The target is an HMA domain-containing protein from Flavobacteriaceae, possibly a single domain of it: MEQLQTITFGVQGNCGMCKSTIEKSVNSVNGVSNSVWESEKKEIEISFNASKTNETAIHNAIAASGYRTDIVPENEEAYKNLPGCCKYTK

The starting design is an 87-residue minibinder: GLNLKHYSRTRIRLPVRGRTYRALFDRENKAFVIASEDGKSKFSRSELREIARQIALVVGLPDYEIEEMLKNVIILKSYREFEKYLQ

Folding the sequences together gives this model.
């Protein structure tokens, strides 16, 4: 009965350090099986169990880590605490 | 009319009852575009409701939004037509 859904949406970020943080934040959400953020496209692809989580919860986790998604702005305090190389142009 | 071209939209790969669908969901308009990977293009209302229910579950919308979503569905015959909506 464990059937994974896959979603793709935009996430701002600059570099490999951003990739690591974004993916760790998403992978920590209960129900997420895998996530891959691509820096050229600034998109993340996520496979997850829709009975355990949903897109909204995933957007909020990314935003809480300081990274803006297509529909949820970054948490300002978390953004300010990012390393300088991770402070994407707003 | 729906303008999916320039809004933040979610691309979804959605397995439902042994078929895989590609969907593009527009949260602002509570609208979706759907294409089956196998080319199925005719759906009963019951089938469309189940697809809409699964999309709502994926994106985190409550069940009462499903009827609004069904008012704004576009069914495509092929993945090639689906790609035109991504542009």
């Amino acid at each position: 009965m464990e059937q994974l859904q896959t979603i793709t949406f935009g996430v701002q970020g600059n570099c490999g350090m951003c990739k690591s943080t974004i993916e760790k934040s998403v992978n920590s959400v209960n129900g997420v099986s895998n996530s891959v953020w691509e820096s050229e496209k600034k998109e993340i692809e996520i496979s997850f169990n829709a009975s355990k989580t949903n897109e909204t919860a995933i957007h909020n986790a990314i935003a809480a880590s300081g990274y803006r998604t297509d529909i949820v702005p970054e948490n300002e305090e978390a953004y300010k605490n990012l390393p300088g190389c991770c402070k994407y142009t707003k | 009319g729906l303008n999916l071209k320039h809004y933040s939209r979610t691309r979804i790969r959605l397995p439902v009852r042994g078929r895989t669908y590609r969907a593009l969901f527009d949260r602002e308009n509570k609208a979706f575009v759907i294409a089956s990977e196998d080319g199925k293009s005719k759906f009963s209302r019951s089938e469309l409701r189940e697809i809409a229910r699964q999309i709502a579950l994926v994106v985190g919308l409550p069940d009462y939004e499903i009827e609004e979503m069904l008012k704004n569905v576009i069914i495509l015959k092929s993945y090639r037509e689906f790609e035109k909506y991504l542009q």

The site centres on the target strand from Gln5 to Phe9, flanked by Glu43, Phe48, a loop carrying Ala50 and Ser51, helical Glu55 and Thr56, and a loop carrying Asp70 and Ile71. The binder's first strand pairs with the target strand through the backbones of Arg11 and Arg13, while the end of its first helix lies against target Phe48 and Glu55. All structures here are models, and every verdict on binding is computed from them, not measured.

## Position 8

What does glycine in place of Ser8 do? It is predicted to improve binding. This binder loop residue only brushes target Ile71 before, and Asp70 and Ile71 after, while binder Pro15 loses its packing against target Gln5. The contacts do not explain the gain, though glycine may let the loop bend more easily. Gly8 is carried forward.

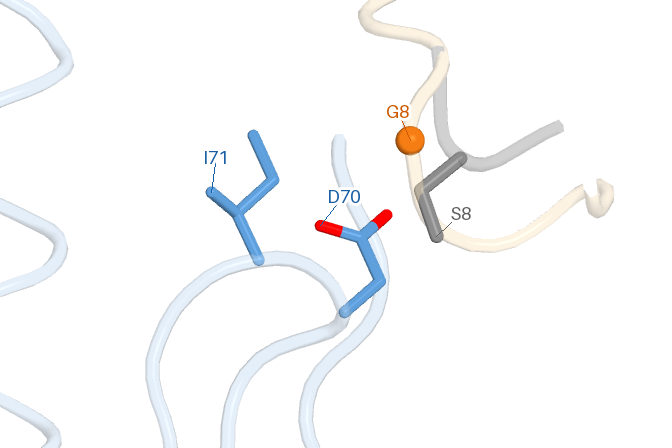
Glycine in place of Ser8 near target Asp70 and Ile71, with the old side chain gray, the new residue orange and the target blue. Here and below, any dashes link polar atoms that lie close in one sampled model; the discussion ignores those that don't recur across predictions.

## Positions 15, 40 and 57

How does a variant fare with asparagine in place of Pro15, arginine in place of Lys40 and lysine in place of Leu57? The combination is predicted to be advantageous, and all three are kept. Strand residue Asn15 still packs against target Gln3 and adds hydrogen bonds to Leu4 and Gln5, plausibly because asparagine has donors that proline lacks. On the helix, Lys57 turns a glancing contact into packing against target Ala50 and Ser51, with a hydrogen bond to the serine. Position 40 makes no lasting contact. No single change can be credited.

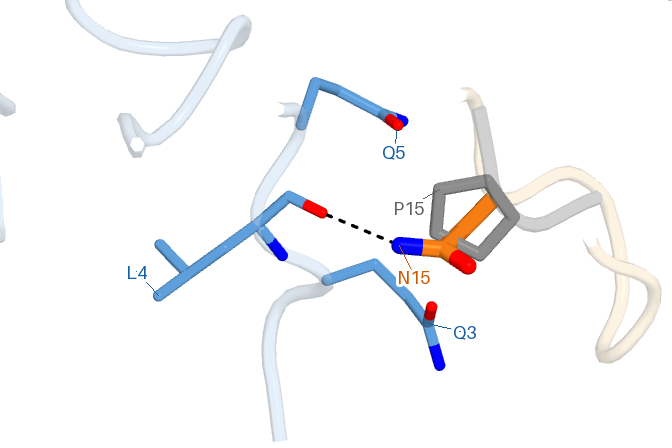
Asparagine in place of Pro15, with target Gln3, Leu4 and Gln5.

## Position 7

What about lysine in place of Tyr7? It is predicted to be tolerated, without gain, so tyrosine stays. Loop residue Tyr7 packs against target Asp70 and hydrogen-bonds to it, whereas lysine hardly reaches it. Those contacts appear dispensable.

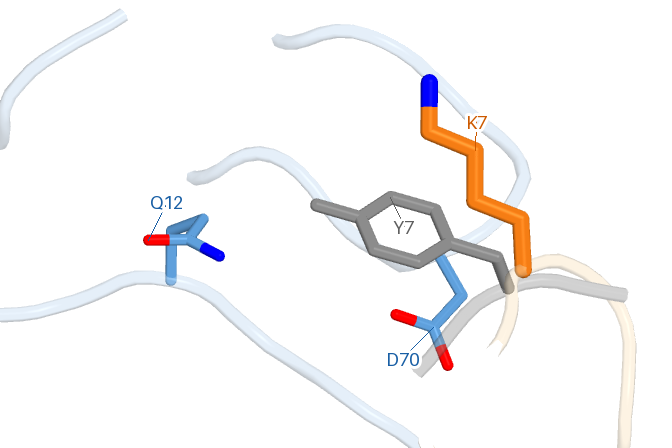
Lysine in place of Tyr7, with target Gln12 and Asp70.

## Positions 9, 11, 13 and 14

What follows from proline in place of Arg9, asparagine in place of Arg11, alanine in place of Arg13 and glutamate in place of Leu14? The set is predicted to impair binding severely and is dropped. No reliable pose emerges, so any explanation is tentative. Arg11 and Arg13 supply the strand pairing, and Arg11 also forms a salt bridge with target Glu43. Trading three arginines away and adding an acid probably suits this acidic surface poorly.

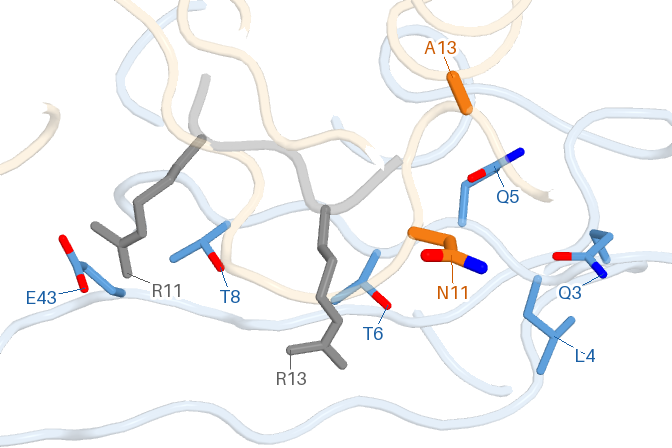
Asparagine in place of Arg11 and alanine in place of Arg13, laid onto the earlier pose beside target Gln3 to Thr6, Thr8 and Glu43.

## Positions 6, 10 and 59

How do asparagine in place of His6, asparagine in place of Thr10 and histidine in place of Val59 fare? They are predicted to be very damaging and are set aside. Thr10 packs against target Ile7 and Glu55 and hydrogen-bonds to the latter, while Asn10 only grazes the target strand. Position 6 remains marginal. His59 gains a hydrogen bond to target Glu55, but the pose shifts, and backbone bonds at binder Arg11 and Asn15 disappear. Disrupted strand pairing is a likely cause.

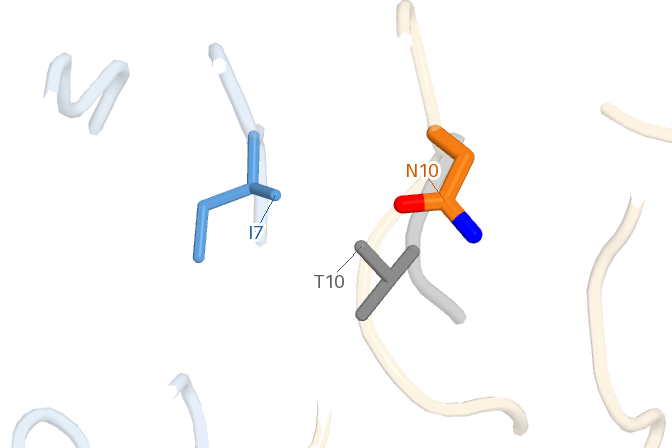
Asparagine in place of Thr10 near target Ile7, with the old binder laid onto the new pose.

## Positions 13, 14, 15 and 57

What happens with proline in place of Arg13, methionine in place of Leu14, proline in place of Asn15 and methionine in place of Lys57? Binding is predicted to be greatly impaired, and none is kept. The variant has no dependable pose. Pro13 is a natural suspect, since proline lacks the backbone NH used in strand pairing and this position pairs with target Thr6. The side-chain hydrogen bonds of Asn15 and Lys57 are also forfeited.

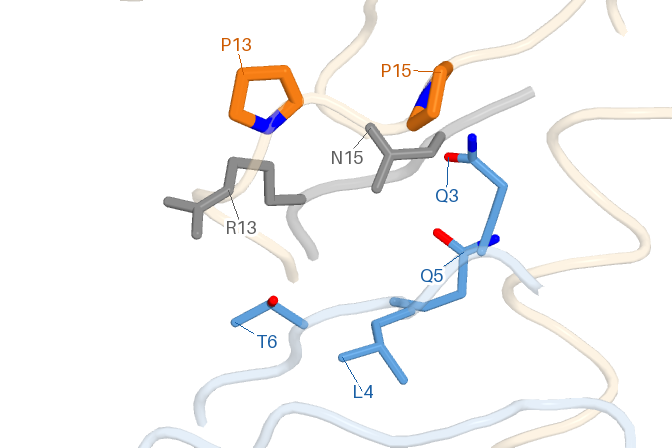
Prolines in place of Arg13 and Asn15, laid onto the earlier pose beside target Gln3 to Thr6.

## Position 5

Does threonine in place of Lys5 matter? It is predicted to be neutral, and lysine stays. Neither residue steadily contacts the target from this loop. Binder Val59 loses its packing against target Glu55 at no evident cost.

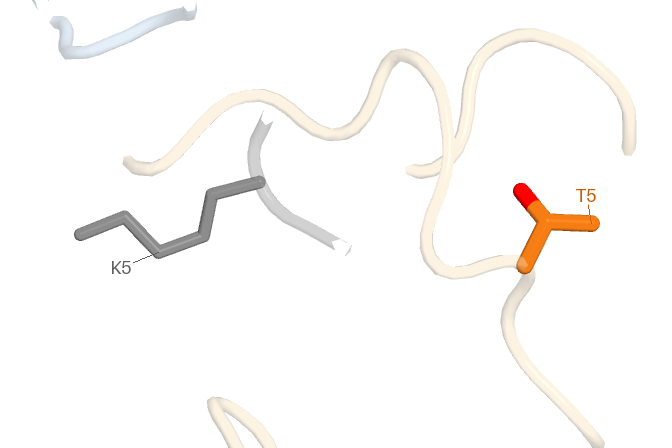
Threonine in place of Lys5, with the old binder laid onto the new pose and no target residue close enough to draw.

## Positions 7, 57 and 58

What comes of tryptophan in place of Tyr7, arginine in place of Lys57 and phenylalanine in place of Val58? This variant is predicted to be highly damaging and is discarded. Trp7 packs against target Thr69 and Asp70 without the old hydrogen bond, and Arg57 loses hold of target Ala50 and Ser51. Phe58 keeps valine's contacts and adds target Ala50, yet binder Asn15 loses its bond to target Leu4. The bulkier side chains may crowd the interface.

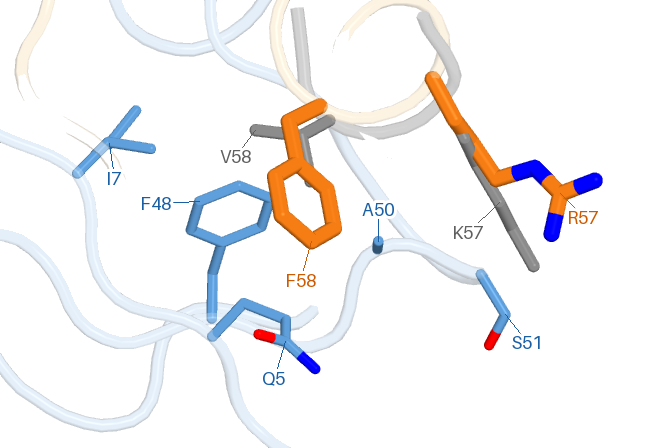
Phenylalanine in place of Val58 and arginine in place of Lys57, with target Gln5, Ile7, Phe48, Ala50 and Ser51.

## Positions 7, 13 and 14

How about glutamine in place of Tyr7, asparagine in place of Arg13 and tyrosine in place of Leu14? They are predicted to impair binding sharply and are not adopted. No trustworthy pose is found. Since position 7 accepts lysine, suspicion leans toward the strand, where asparagine, a weak strand former, may unsettle the pairing with target Thr6.

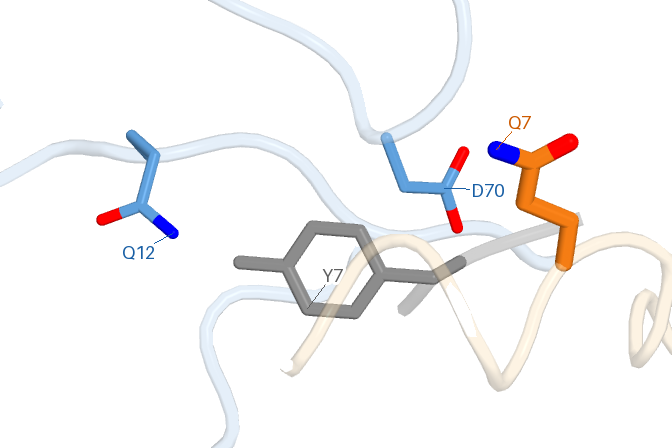
Glutamine in place of Tyr7, laid onto the earlier pose near target Gln12 and Asp70.

## Positions 30, 31, 54 and 76

What is the effect of leucine in place of Lys30, glycine in place of Ala31, glutamate in place of Gln54 and alanine in place of Leu76? Together they are predicted to improve binding, and all four join the best design so far. Helix residue Glu54 hydrogen-bonds to target Gln5, which glutamine only skims. The others, in the third strand and a loop, make no steady target contact, so any effect of theirs is presumably indirect. In this model, Gly8 also has a backbone hydrogen bond to target Asp70.

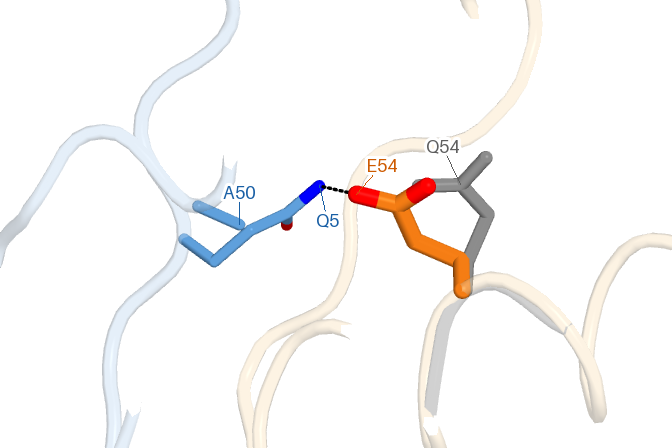
Glutamate in place of Gln54, with target Gln5 and Ala50.

## Glutamine at 54

What if glutamine goes back in place of Glu54? The reversal is predicted to be tolerated, and Glu54 stays. The hydrogen bond to target Gln5 vanishes without a clear penalty, suggesting that the previous gain owes more to the three changes away from the interface.

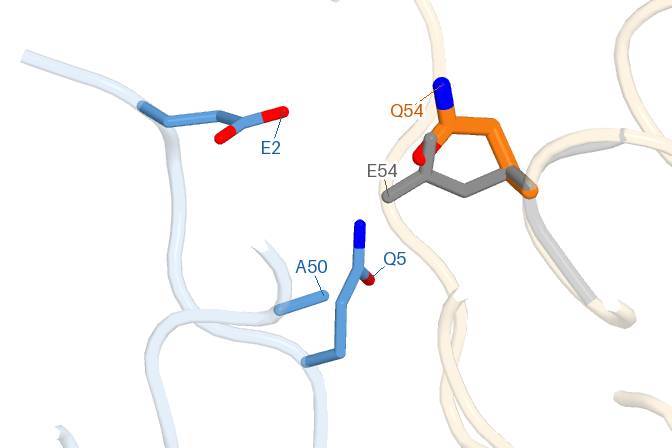
Glutamine in place of Glu54, with target Glu2, Gln5 and Ala50.

## Methionine at 54

And methionine in place of Glu54? Predicted binding is about the same, so glutamate remains. Methionine packs against target Gln5 instead of hydrogen-bonding to it. Long side chains of quite different polarity seem to serve here.

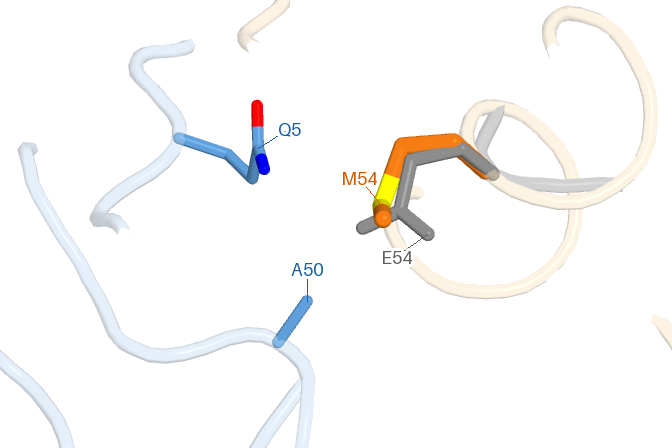
Methionine in place of Glu54, with target Gln5 and Ala50.

## Positions 7, 27 and 54

How does the binder take asparagine in place of Tyr7, aspartate in place of Arg27 and asparagine in place of Glu54? The trio is predicted to be severely damaging and is left behind. Loop residue Arg27 forms a salt bridge with target Glu55 and packs against Ile71; aspartate does neither and may be repelled by this acidic patch. Positions 7 and 8 both let go of target Asp70, and Asn54 loses the bond to target Gln5. As positions 7 and 54 each tolerate other changes, the charge reversal is the likeliest cause.

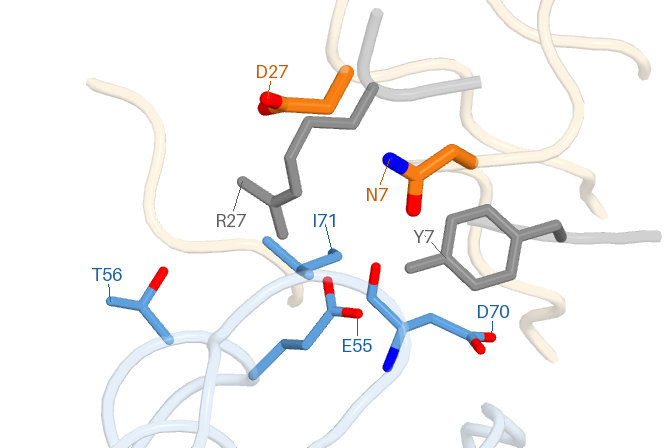
Aspartate in place of Arg27 and asparagine in place of Tyr7, with target Glu55, Thr56, Asp70 and Ile71.

## Position 59

What does lysine in place of Val59 bring? It is predicted to make little difference, and valine is retained. Lysine trades a backbone hydrogen bond to target Thr56 for packing and a salt bridge with Glu55. Meanwhile binder Arg27 loses its own bridge to that glutamate and its contact with target Ile71, and Gly8 loses its bond. One positive partner seems simply to replace another.

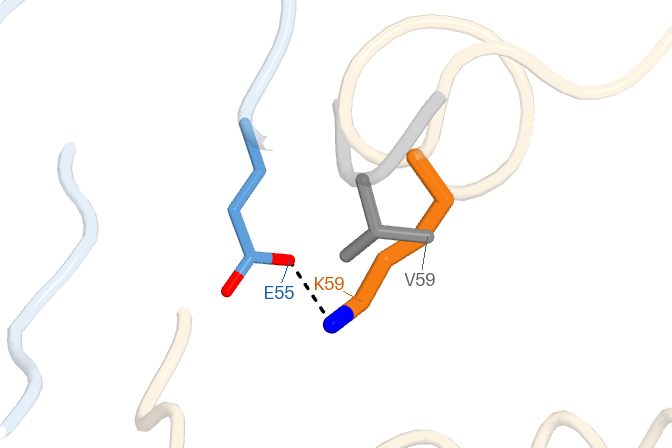
Lysine in place of Val59, with target Glu55.

## Position 57

Does valine in place of Lys57 alter the picture? It is predicted to be tolerated but offers no advantage, so lysine stays. Valine still packs against target Ala50 but cannot hydrogen-bond to Ser51, which suggests that this bond contributes little.

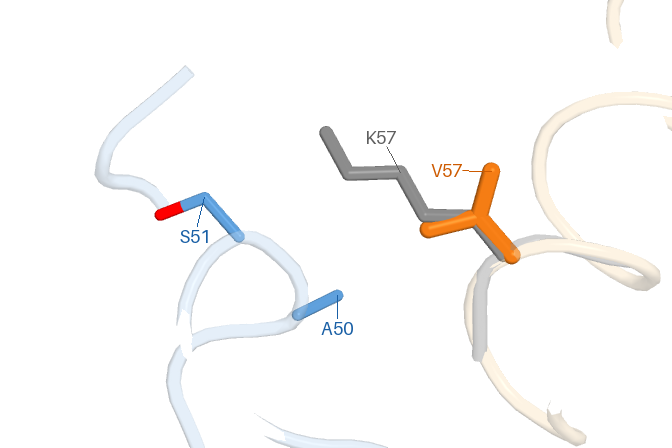
Valine in place of Lys57, with target Ala50 and Ser51.

## Positions 14, 15, 27 and 54

What results from lysine in place of Leu14, leucine in place of Asn15, asparagine in place of Arg27 and leucine in place of Glu54? Binding is predicted to be heavily impaired, and the best design so far stands. Leu15 loses the bonds to target Leu4 and Gln5, Leu54 the bond to target Gln5, and Asn27 the bridge to target Glu55, though it still meets Ile71. Position 14 remains peripheral. New contacts, including a salt bridge from binder Arg13 to target Glu45, apparently cannot offset these losses.

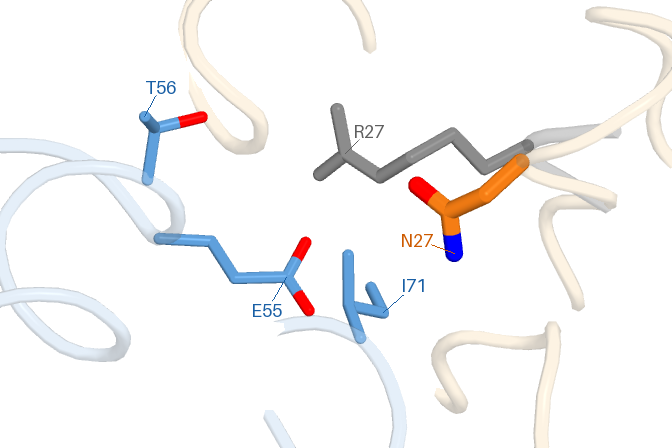
Asparagine in place of Arg27, with target Glu55, Thr56 and Ile71.

## Positions 54, 57 and 59

How do glutamine in place of Glu54, arginine in place of Lys57 and alanine in place of Val59 combine? They are predicted to be strongly damaging and are not kept. Gln54, harmless alone, loses the bond to target Gln5. Arg57 holds target Ala50 but not Ser51, and Ala59 loses the backbone bond to target Thr56. Binder Gly8 and Asn15 shed their hydrogen bonds too, so Arg57 or the small Ala59 may alter how the whole binder sits.

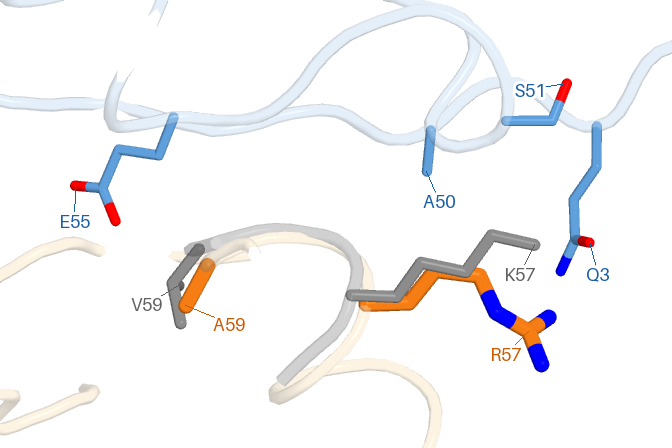
Arginine in place of Lys57 and alanine in place of Val59, with target Gln3, Ala50, Ser51 and Glu55.

## Position 12

What does serine in place of Ile12 do? It is predicted to impair binding, so isoleucine stays. Both strand residues pack against target Ile7, but small, polar serine probably covers that hydrophobic side chain less well and supports the strand less. Binder Gly8 also loses its bond to target Asp70.

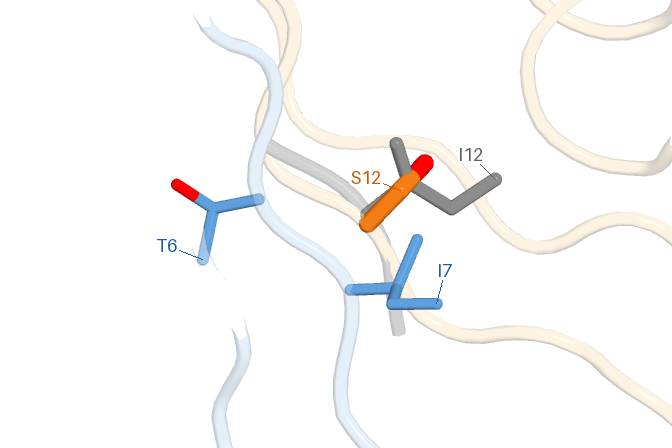
Serine in place of Ile12, with target Thr6 and Ile7.

## Positions 7, 11, 15 and 60

What about valine in place of Tyr7, glutamine in place of Arg11, tyrosine in place of Asn15 and tyrosine in place of Gly60? The set is predicted to be very damaging and is dropped. With no credible pose, the reasons are uncertain. Glutamine cannot form the salt bridge to target Glu43, Tyr15 lacks asparagine's amide, and Tyr60 adds bulk to a loop near target Asn54 and Thr56.

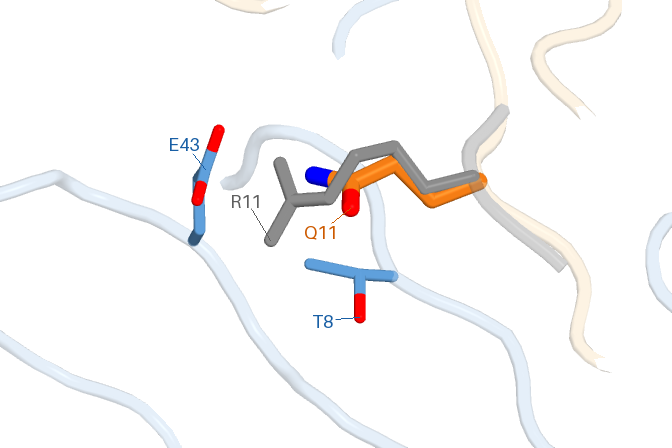
Glutamine in place of Arg11, with target Thr8 and Glu43.

## The resulting design

The best design overall carries Gly8, Asn15, Leu30, Gly31, Arg40, Glu54, Lys57 and Ala76. Its modelled interface is confident, and it is predicted to bind far better than the starting design.

Its sequence is: GLNLKHYGRTRIRLNVRGRTYRALFDRENLGFVIASEDGRSKFSRSELREIAREIAKVVGLPDYEIEEMLKNVIIAKSYREFEKYLQ

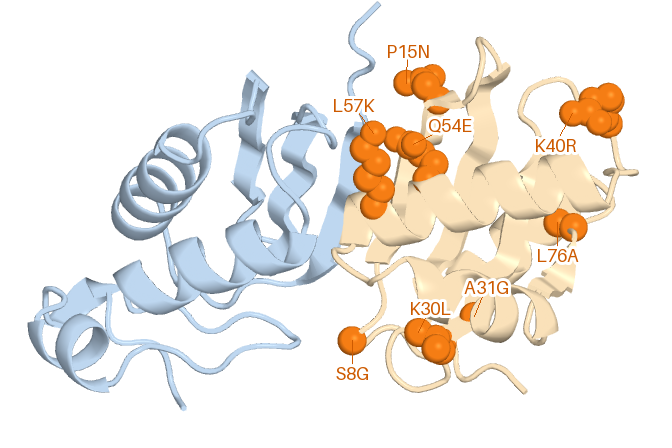
The final complex, with the target pale blue, the binder pale orange and side chains that differ from the start as orange spheres.

## What this target wants

The predictions favor a binder strand paired with target Thr6 and Thr8 through positions 13 and 11, with a hydrophobic side chain at 12 against target Ile7. Ile12 is the one position where a lone change shows a cost. Evidence from combined changes also favors threonine at 10, hydrogen-bonding asparagine at 15, arginine at 11 for target Glu43, and a positive partner for target Glu55, either Arg27 or Lys59.

Around that core, the predictions favor glycine at 8 and keeping compact Val58 against target Gln5 and Phe48. There is latitude at binder positions 5, 7, 54, 57 and 59, though only for the replacements tested singly. They argue against proline in the paired strand, serine at 12, an acid at 27, and added bulk at 57 and 58, with the caution that all but the serine appear only alongside other changes.